User: The target is the BRO1 domain-containing protein from Heracleum sosnowskyi: MLLHLRSSSQHVRTDSEEATAPSNVASLNEHTEINWHHVQFKTTLFLAEACGRYAAQLYDKKEFGEEIAWLKKGIDALHEARKSFSKGTAHQILDAFNTSESNLKYKLERAMKENDQVYRMRVPDKEMDFPESFLALEGH

The starting design is a nanobody: EVQLVESGGGLVQAGGSLGLSCSASGLSFSINPVGWYRQAPGKQREFVARILITGRTDYADTVKGRFTISRDNAKNTVYLQMNSLKPEDTAVYYCSSVDSRGNEYWGQGTLVTVSS

Co-folded model of the target and the binder:
């Protein structure tokens, strides 16, 4: 019976998520899938906003090429998660994605303009990870 | 108004090469991802390649090593270089992008025919 339930690697968990034993198969399968997508979307929003906050630190350090790279990373993360959107995706999630993406794009366009006109720094194109010190602060 | 326009399709012999391009107006490829898709007659449209705003690229397994996607932000244009073409690559090729609100945009398509 539980073999129809996805506890697969296809979903992402947050620290706030807690697995709950379900009471019936049909309701369980639908409820569990909705919960995994909701958690995945909130995790992506957190990561995208973290990219924006880290980019602001890079700006303060005058690391303008890296600022651009991190803003792009945040926007790409949002686009990757949108592939899982469906008609059942909560309106609040859709609005949050649209708002986050618009804010990051606004910052990116300003950063690219300033870099093209003034700083002319190289924009890194390699994969990047958050520093541990930044992750500790974002961990709350 | 957003418009995407593909070009560069045509007839080519198996083993040959062809370059496609997709130009956009009303949508910036420097801040929106772009993908190529293809549809052979009687088949479902399938993913071919995409380029994200970071420059990261993804390819369908069937084209890896033969096709290369690239972007020229100054021209607002994305390219698909297709090498070692096979008859099964025959299809209408579409470019597609998405804006911040999740709206999808598609070009009219360009036909690629690969003859034996």
């Amino acid at each position: 019976m539980l073999l129809h339930l996805r506890s697969s690697s296809q979903h992402v968990r947050t620290d706030s998520e807690e697995a709950t034993a379900p009471s019936n198969v049909a309701s369980l399968n639908e409820h569990t899938e909705i919960n995994w997508h909701h958690v995945q979307f909130k995790t992506t929003l957190f990561l995208a906003e973290a990219c924006g906050r880290y980019a602001a630190q890079l700006y303060d350090k005058k690391e303008f090429g890296e600022e651009i790279a991190w803003l792009k990373k945040g926007i790409d993360a949002l686009h990757e998660a949108r592939k899982s959107f469906s008609k059942g995706t909560a309106h609040q999630i859709l609005d949050a994605f649209n708002t986050s993406e618009s804010n990051l794009k606004y910052k990116l366009e300003r950063a690219m303009k300033e870099n093209d006109q003034v700083y002319r720094m190289r924009v890194p194109d390699k994969e990047m990870d958050f520093p541990e010190s930044f992750l500790a602060l974002e961990g709350h | 108004e957003v418009q995407l326009v593909e070009s560069g399709g045509g007839l080519v012999q198996a083993g040959g090469s062809l370059g496609l391009s997709c130009s956009a107006s009303g949508l910036s490829f420097s801040i929106n991802p772009v993908g190529w898709y293809r549809q052979a007659p009687g088949k479902q449209r399938e993913f071919v390649a995409r380029i994200l705003i970071t420059g990261r690229t993804d390819y369908a397994d069937t084209v890896k090593g033969r096709f290369t996607i690239s972007r020229d932000n100054a021209k607002n244009t994305v390219y698909l270089q297709m090498n070692s073409l096979k008859p099964e690559d025959t299809a209408v090729y579409y470019c597609s992008s998405v804006d911040s609100r999740g709206n999808e945009y598609w070009g009219q398509g360009t036909l690629v025919t690969v003859s034996s």

Where do they meet?

Expert: On a mostly helical, highly charged surface. The binder's CDR2 lies against target Lys72, Ile75, Asp76 and Glu80, its CDR1 against His79, Lys105 and Glu109, and its CDR3 beside Arg82 and Glu101. Numbering runs sequentially along each chain, without an antibody scheme. All structures and binding effects here are computed, not measured.

User: With that design as the reference, what does D99T do?

Expert: It is predicted to diminish binding. Asp99 in CDR3 only grazes target Glu101 and Lys105, yet the variant has no reliable pose. Losing a negative charge near the lysine may matter, but such faint contacts explain little.

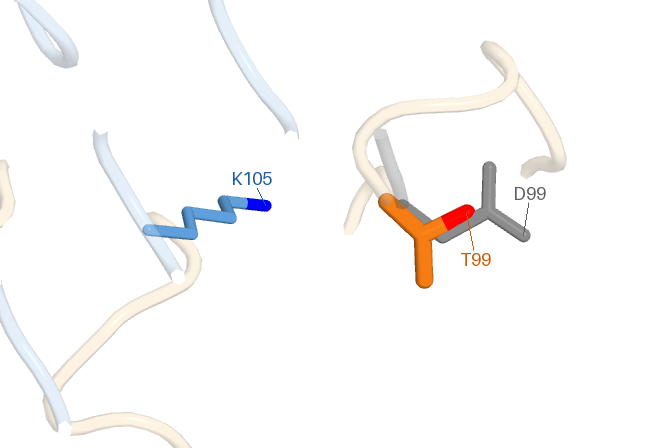
D99T beside target Lys105, with the old side chain gray, the new one orange and target residues blue. Here and below, any dashes link polar atoms that lie close in one sampled model; the description keeps to bonds found in a majority of the models.

User: What about I53R with T54N?

Expert: The pair is predicted to diminish binding sharply. In CDR2, Ile53 rests against target Lys72 and Ile75, while Thr54 touches Lys72 and hydrogen-bonds to Asp76. The variant cannot be placed with confidence. Arginine plausibly suits a nonpolar contact beside a lysine poorly, though both replacements could contribute.

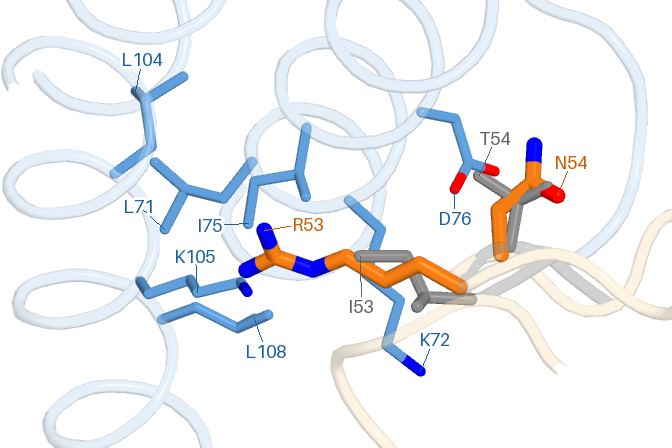
I53R and T54N laid onto the reference pose, near target Lys72, Ile75 and Asp76.

User: And T54N alone?

Expert: This too is predicted to diminish binding, though less severely, suggesting that I53R adds harm of its own. The pose is again uncertain. Asparagine can form hydrogen bonds, but may not reproduce the fit of threonine's short, branched side chain against target Asp76.

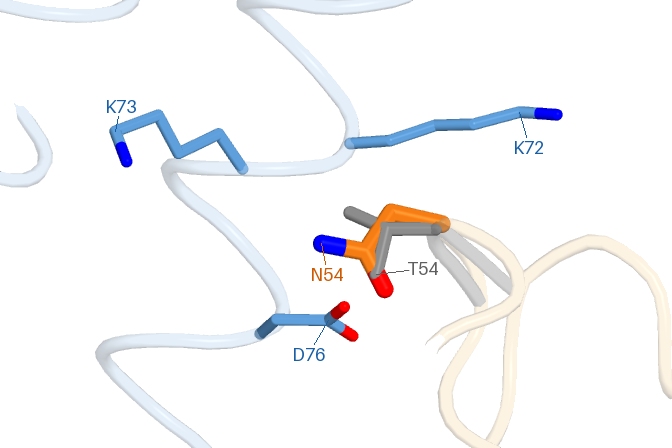
T54N laid onto the reference pose, near target Lys72, Lys73 and Asp76.

User: How does R50Y fare?

Expert: It is predicted to diminish binding greatly. Arg50 in CDR2 sits near target Lys83, so tyrosine removes a possible repulsion, yet no dependable pose emerges. Perhaps the arginine's charge helps with nearby target Glu80, or the ring fits badly.

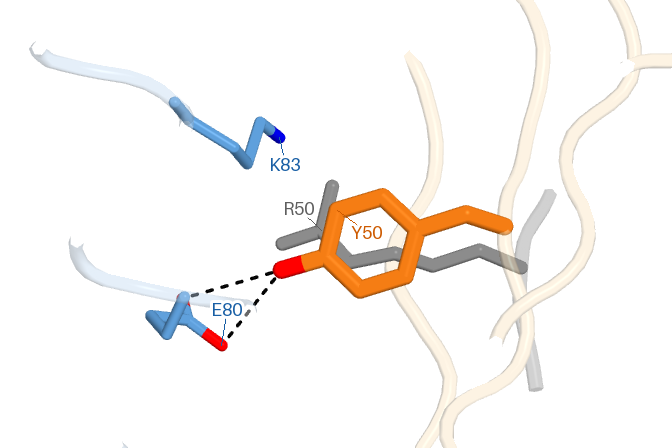
R50Y with target Glu80 and Lys83.

User: What happens with I31T?

Expert: The replacement is predicted to diminish binding substantially. Ile31 in CDR1 lies against target Lys105 and Glu109, and its backbone hydrogen-bonds to the lysine. The variant's placement is unresolved. Smaller, more polar threonine probably covers the carbon stems of those side chains less well.

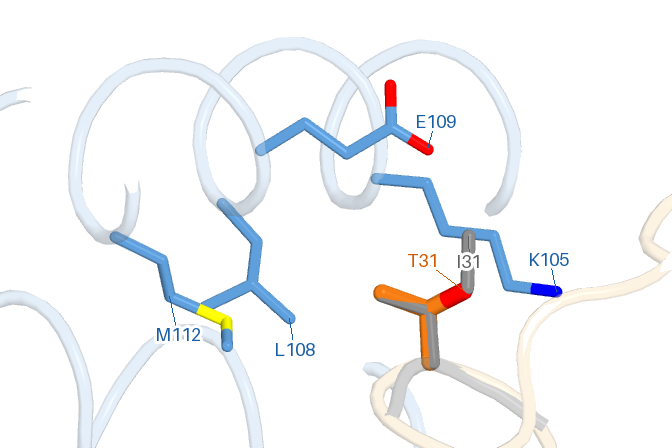
I31T among target Lys105, Leu108, Glu109 and Met112.

User: And P33Q together with D99K?

Expert: Together they are predicted to diminish binding steeply. Pro33 in CDR1 leans on target His79, and binder Asp99 lies near target Lys105. With no trustworthy pose, either the loss of proline's rigid ring or the charge reversal could be responsible.

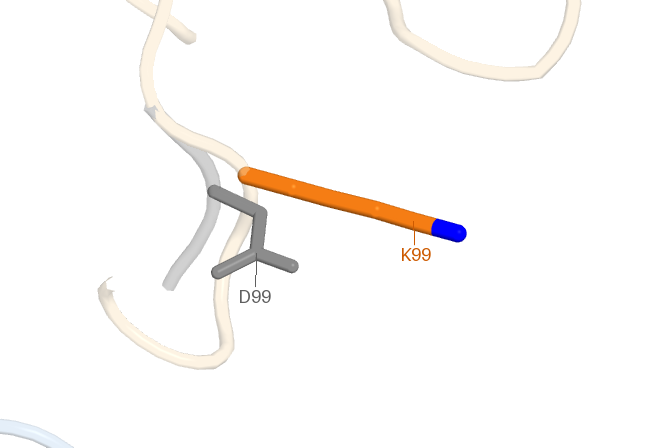
D99K laid onto the reference pose, with no target residue close enough to draw.

User: What do I31D and L52G do?

Expert: This variant is predicted to diminish binding heavily, and it has no settled pose. Aspartate puts a negative charge where binder Ile31 meets target Glu109, and glycine removes the CDR2 side chain resting on target Asp76. Both give up nonpolar surface, but their effects cannot be separated.

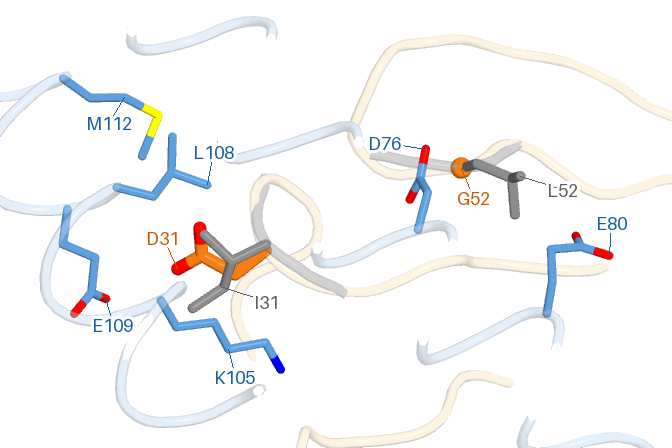
I31D and L52G laid onto the reference pose, near target Asp76, Glu80, Lys105 and Glu109.

User: What about D58N?

Expert: Predicted binding is essentially unchanged, so the reference stays. Asp58 in CDR2 sits near the like charge of target Glu80, while asparagine makes no consistent contact. That repulsion apparently costs little.

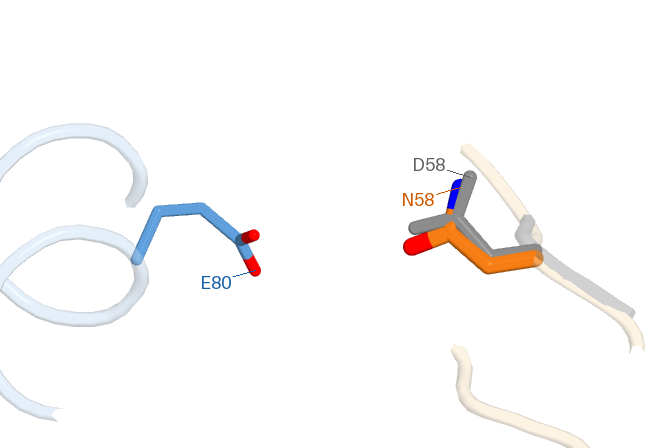
D58N with target Glu80.

User: How about N32T with R101Y?

Expert: The combination is predicted to diminish binding markedly. Asn32 in CDR1 hydrogen-bonds to target Lys105, whereas binder Arg101 in CDR3 only brushes target Asn98. Shorter threonine may miss the lysine, but the pose is unreliable and neither replacement is isolated here.

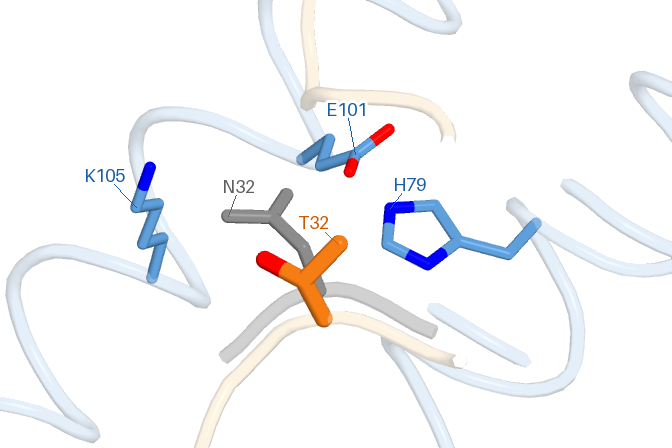
N32T with target His79, Glu101 and Lys105.

User: And I53L with V98E?

Expert: These are predicted to boost binding greatly, and the variant becomes the reference. Binder Leu53 keeps isoleucine's contacts with target Lys72 and Ile75 and the backbone hydrogen bond to Asp76. In CDR3, Val98 only grazes target His79, while Glu98 also comes lightly within reach of Arg82 and Lys105. Binder Ile31 gains contact with target Leu108. An acid may suit those positive neighbours, and leucine may fit better, but neither can take sole credit.

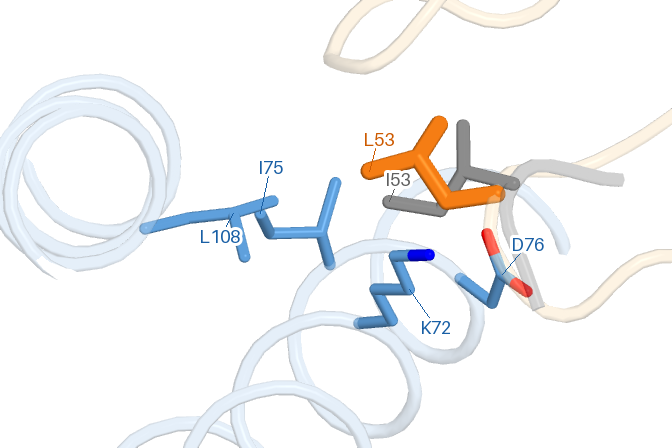
I53L with target Lys72, Ile75, Asp76 and Leu108.

User: What does S100Y do from there?

Expert: It is predicted to diminish binding severely. In this reference, Ser100 in CDR3 skims target Asn98, Ser102 and Lys105. Tyrosine presses against target Glu101 and Ser102 and makes a backbone hydrogen bond to Arg82. The added contacts do not explain the loss, though the bulky ring may strain the loop.

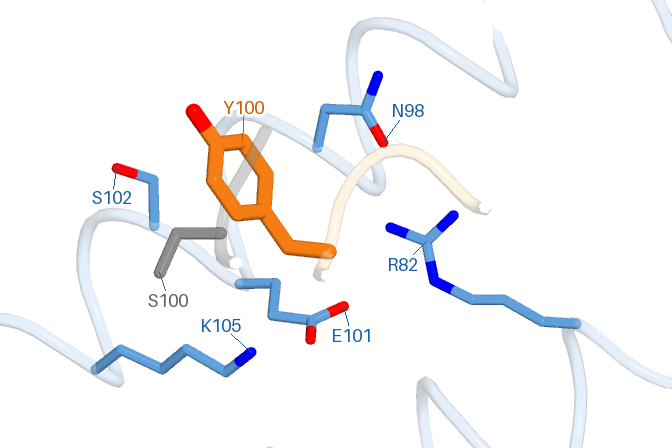
S100Y among target Arg82, Asn98, Glu101, Ser102 and Lys105.

User: What about E98D?

Expert: The shorter acid is predicted to boost binding and is carried into the reference. Binder Asp98 stays in light contact with target His79 and Lys105 but no longer reaches Arg82. Binder Leu53 now nestles against target Asp76, while Thr54 loses its close fit there. Aspartate may supply the same charge with less crowding, though the contacts give no clear answer.

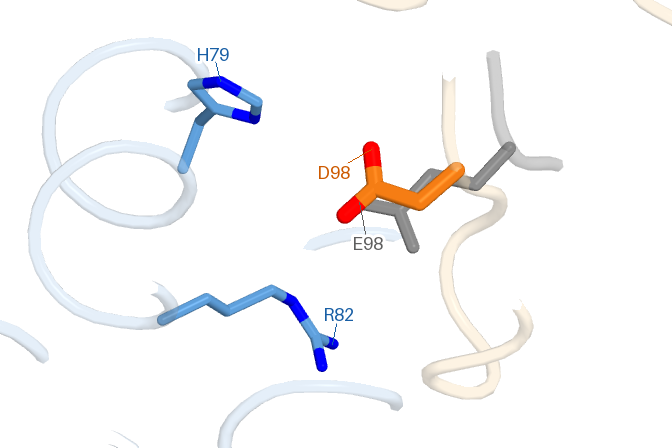
E98D with target His79 and Arg82.

User: And R101M with G102Y?

Expert: They are predicted to diminish binding. Binder Met101 loses arginine's faint contact with target Asn98. Binder Gly102 only skirts target Arg82 and Asn98, whereas Tyr102 lies against Asn98. In CDR2, Thr54 regains its fit against target Asp76 but leaves Lys73, and Leu53 draws back from Asp76. The CDR3 pair may therefore shift the whole binder unfavorably.

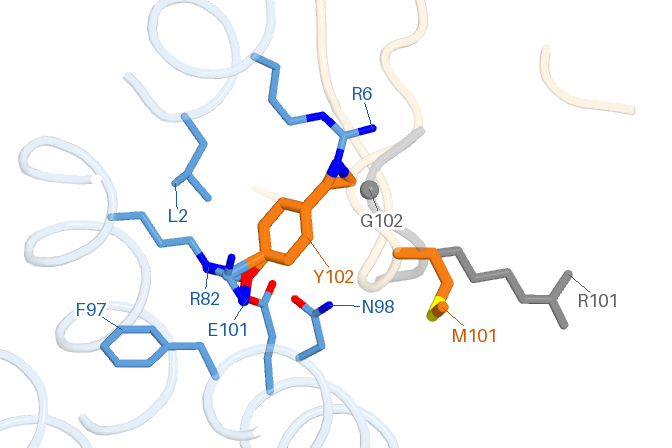
G102Y and R101M, with the old binder laid onto the new pose, near target Arg82, Phe97, Asn98 and Glu101.

User: How does S100R fare?

Expert: It is predicted to diminish binding strongly. Binder Ser100 now sits against target Glu101 and Ser102, hydrogen-bonding to the latter. Arginine trades these for contact with target Lys105 and a salt bridge to Glu109, while binder Ile31 loses its hold on Lys105. Taken with the tyrosine result, this suggests the position needs a small residue.

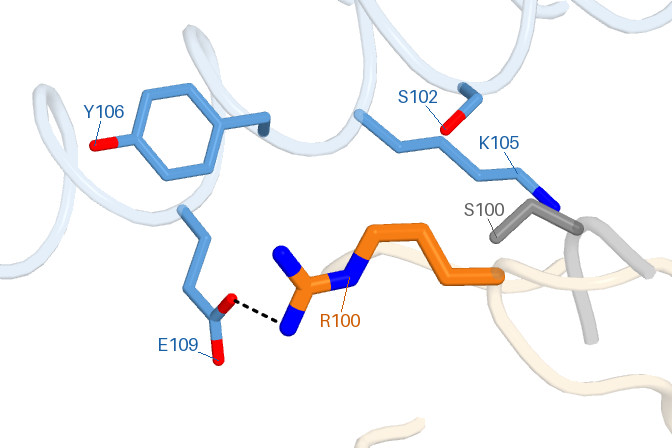
S100R, with the old binder laid onto the new pose, near target Ser102, Lys105, Tyr106 and Glu109.

User: What about R101Y on its own?

Expert: Binding is predicted to stay about level, and the reference is kept. Arginine brushes target Asn98, and tyrosine just reaches Asn98 and Ser102, so the position seems peripheral. This points toward N32T as the damaging half of the earlier pair, although the reference has changed since.

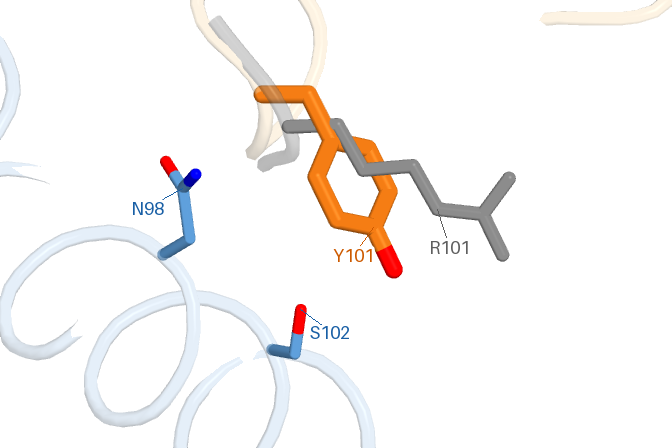
R101Y with target Asn98 and Ser102.

User: And L52Y?

Expert: This replacement is predicted to boost binding and joins the reference. Binder Leu52 contacts target Asp76 and Glu80, and tyrosine keeps both while extending to His79. The broader ring probably covers this helix better, enough to outweigh the loss of a salt bridge between binder Arg50 and target Glu80.

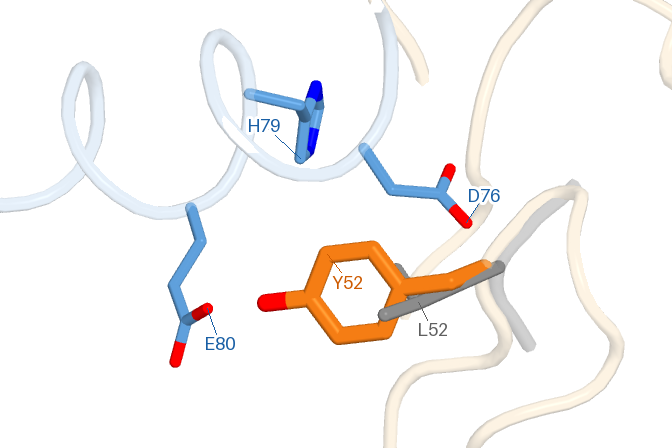
L52Y with target Asp76, His79 and Glu80.

User: Which design is best overall?

Expert: The one carrying L52Y, I53L and V98D. It has a confidently modelled interface and is predicted to bind far better than the start: EVQLVESGGGLVQAGGSLGLSCSASGLSFSINPVGWYRQAPGKQREFVARIYLTGRTDYADTVKGRFTISRDNAKNTVYLQMNSLKPEDTAVYYCSSDDSRGNEYWGQGTLVTVSS

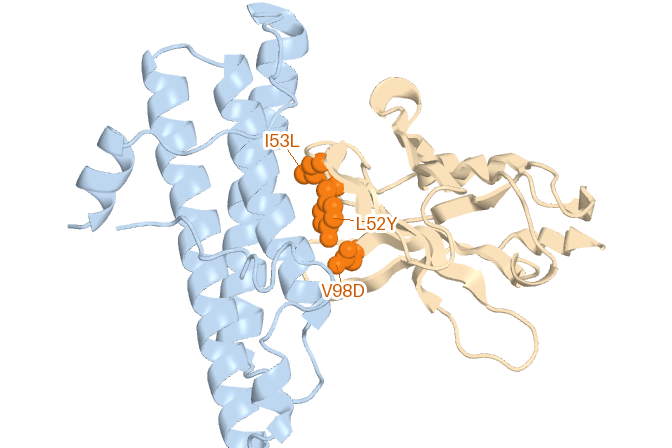
The final complex, with the target pale blue, the binder pale orange and side chains that differ from the start as orange spheres.

User: What does this target want from a binder?

Expert: The predictions favor a close CDR2 fit along the target helix from Lys72 to Glu80. That means tyrosine at binder position 52, nonpolar leucine at 53, threonine at 54 to hydrogen-bond with Asp76, and arginine retained at 50. Binder Arg56 adds a salt bridge to Glu80, though no variant tests it.

In CDR1, they favor nonpolar Ile31 against target Lys105, Leu108 and Glu109, and, less certainly, Asn32 bonding to Lys105 and Pro33 against His79. In CDR3, they favor aspartate at 98 and 99 and a small serine at 100. Binder positions 58 and 101 each tolerate the single replacement tried alone.

They argue against making 31 or 53 polar, putting asparagine at 54, or adding bulk at 100, where even a new salt bridge comes with weaker predicted binding.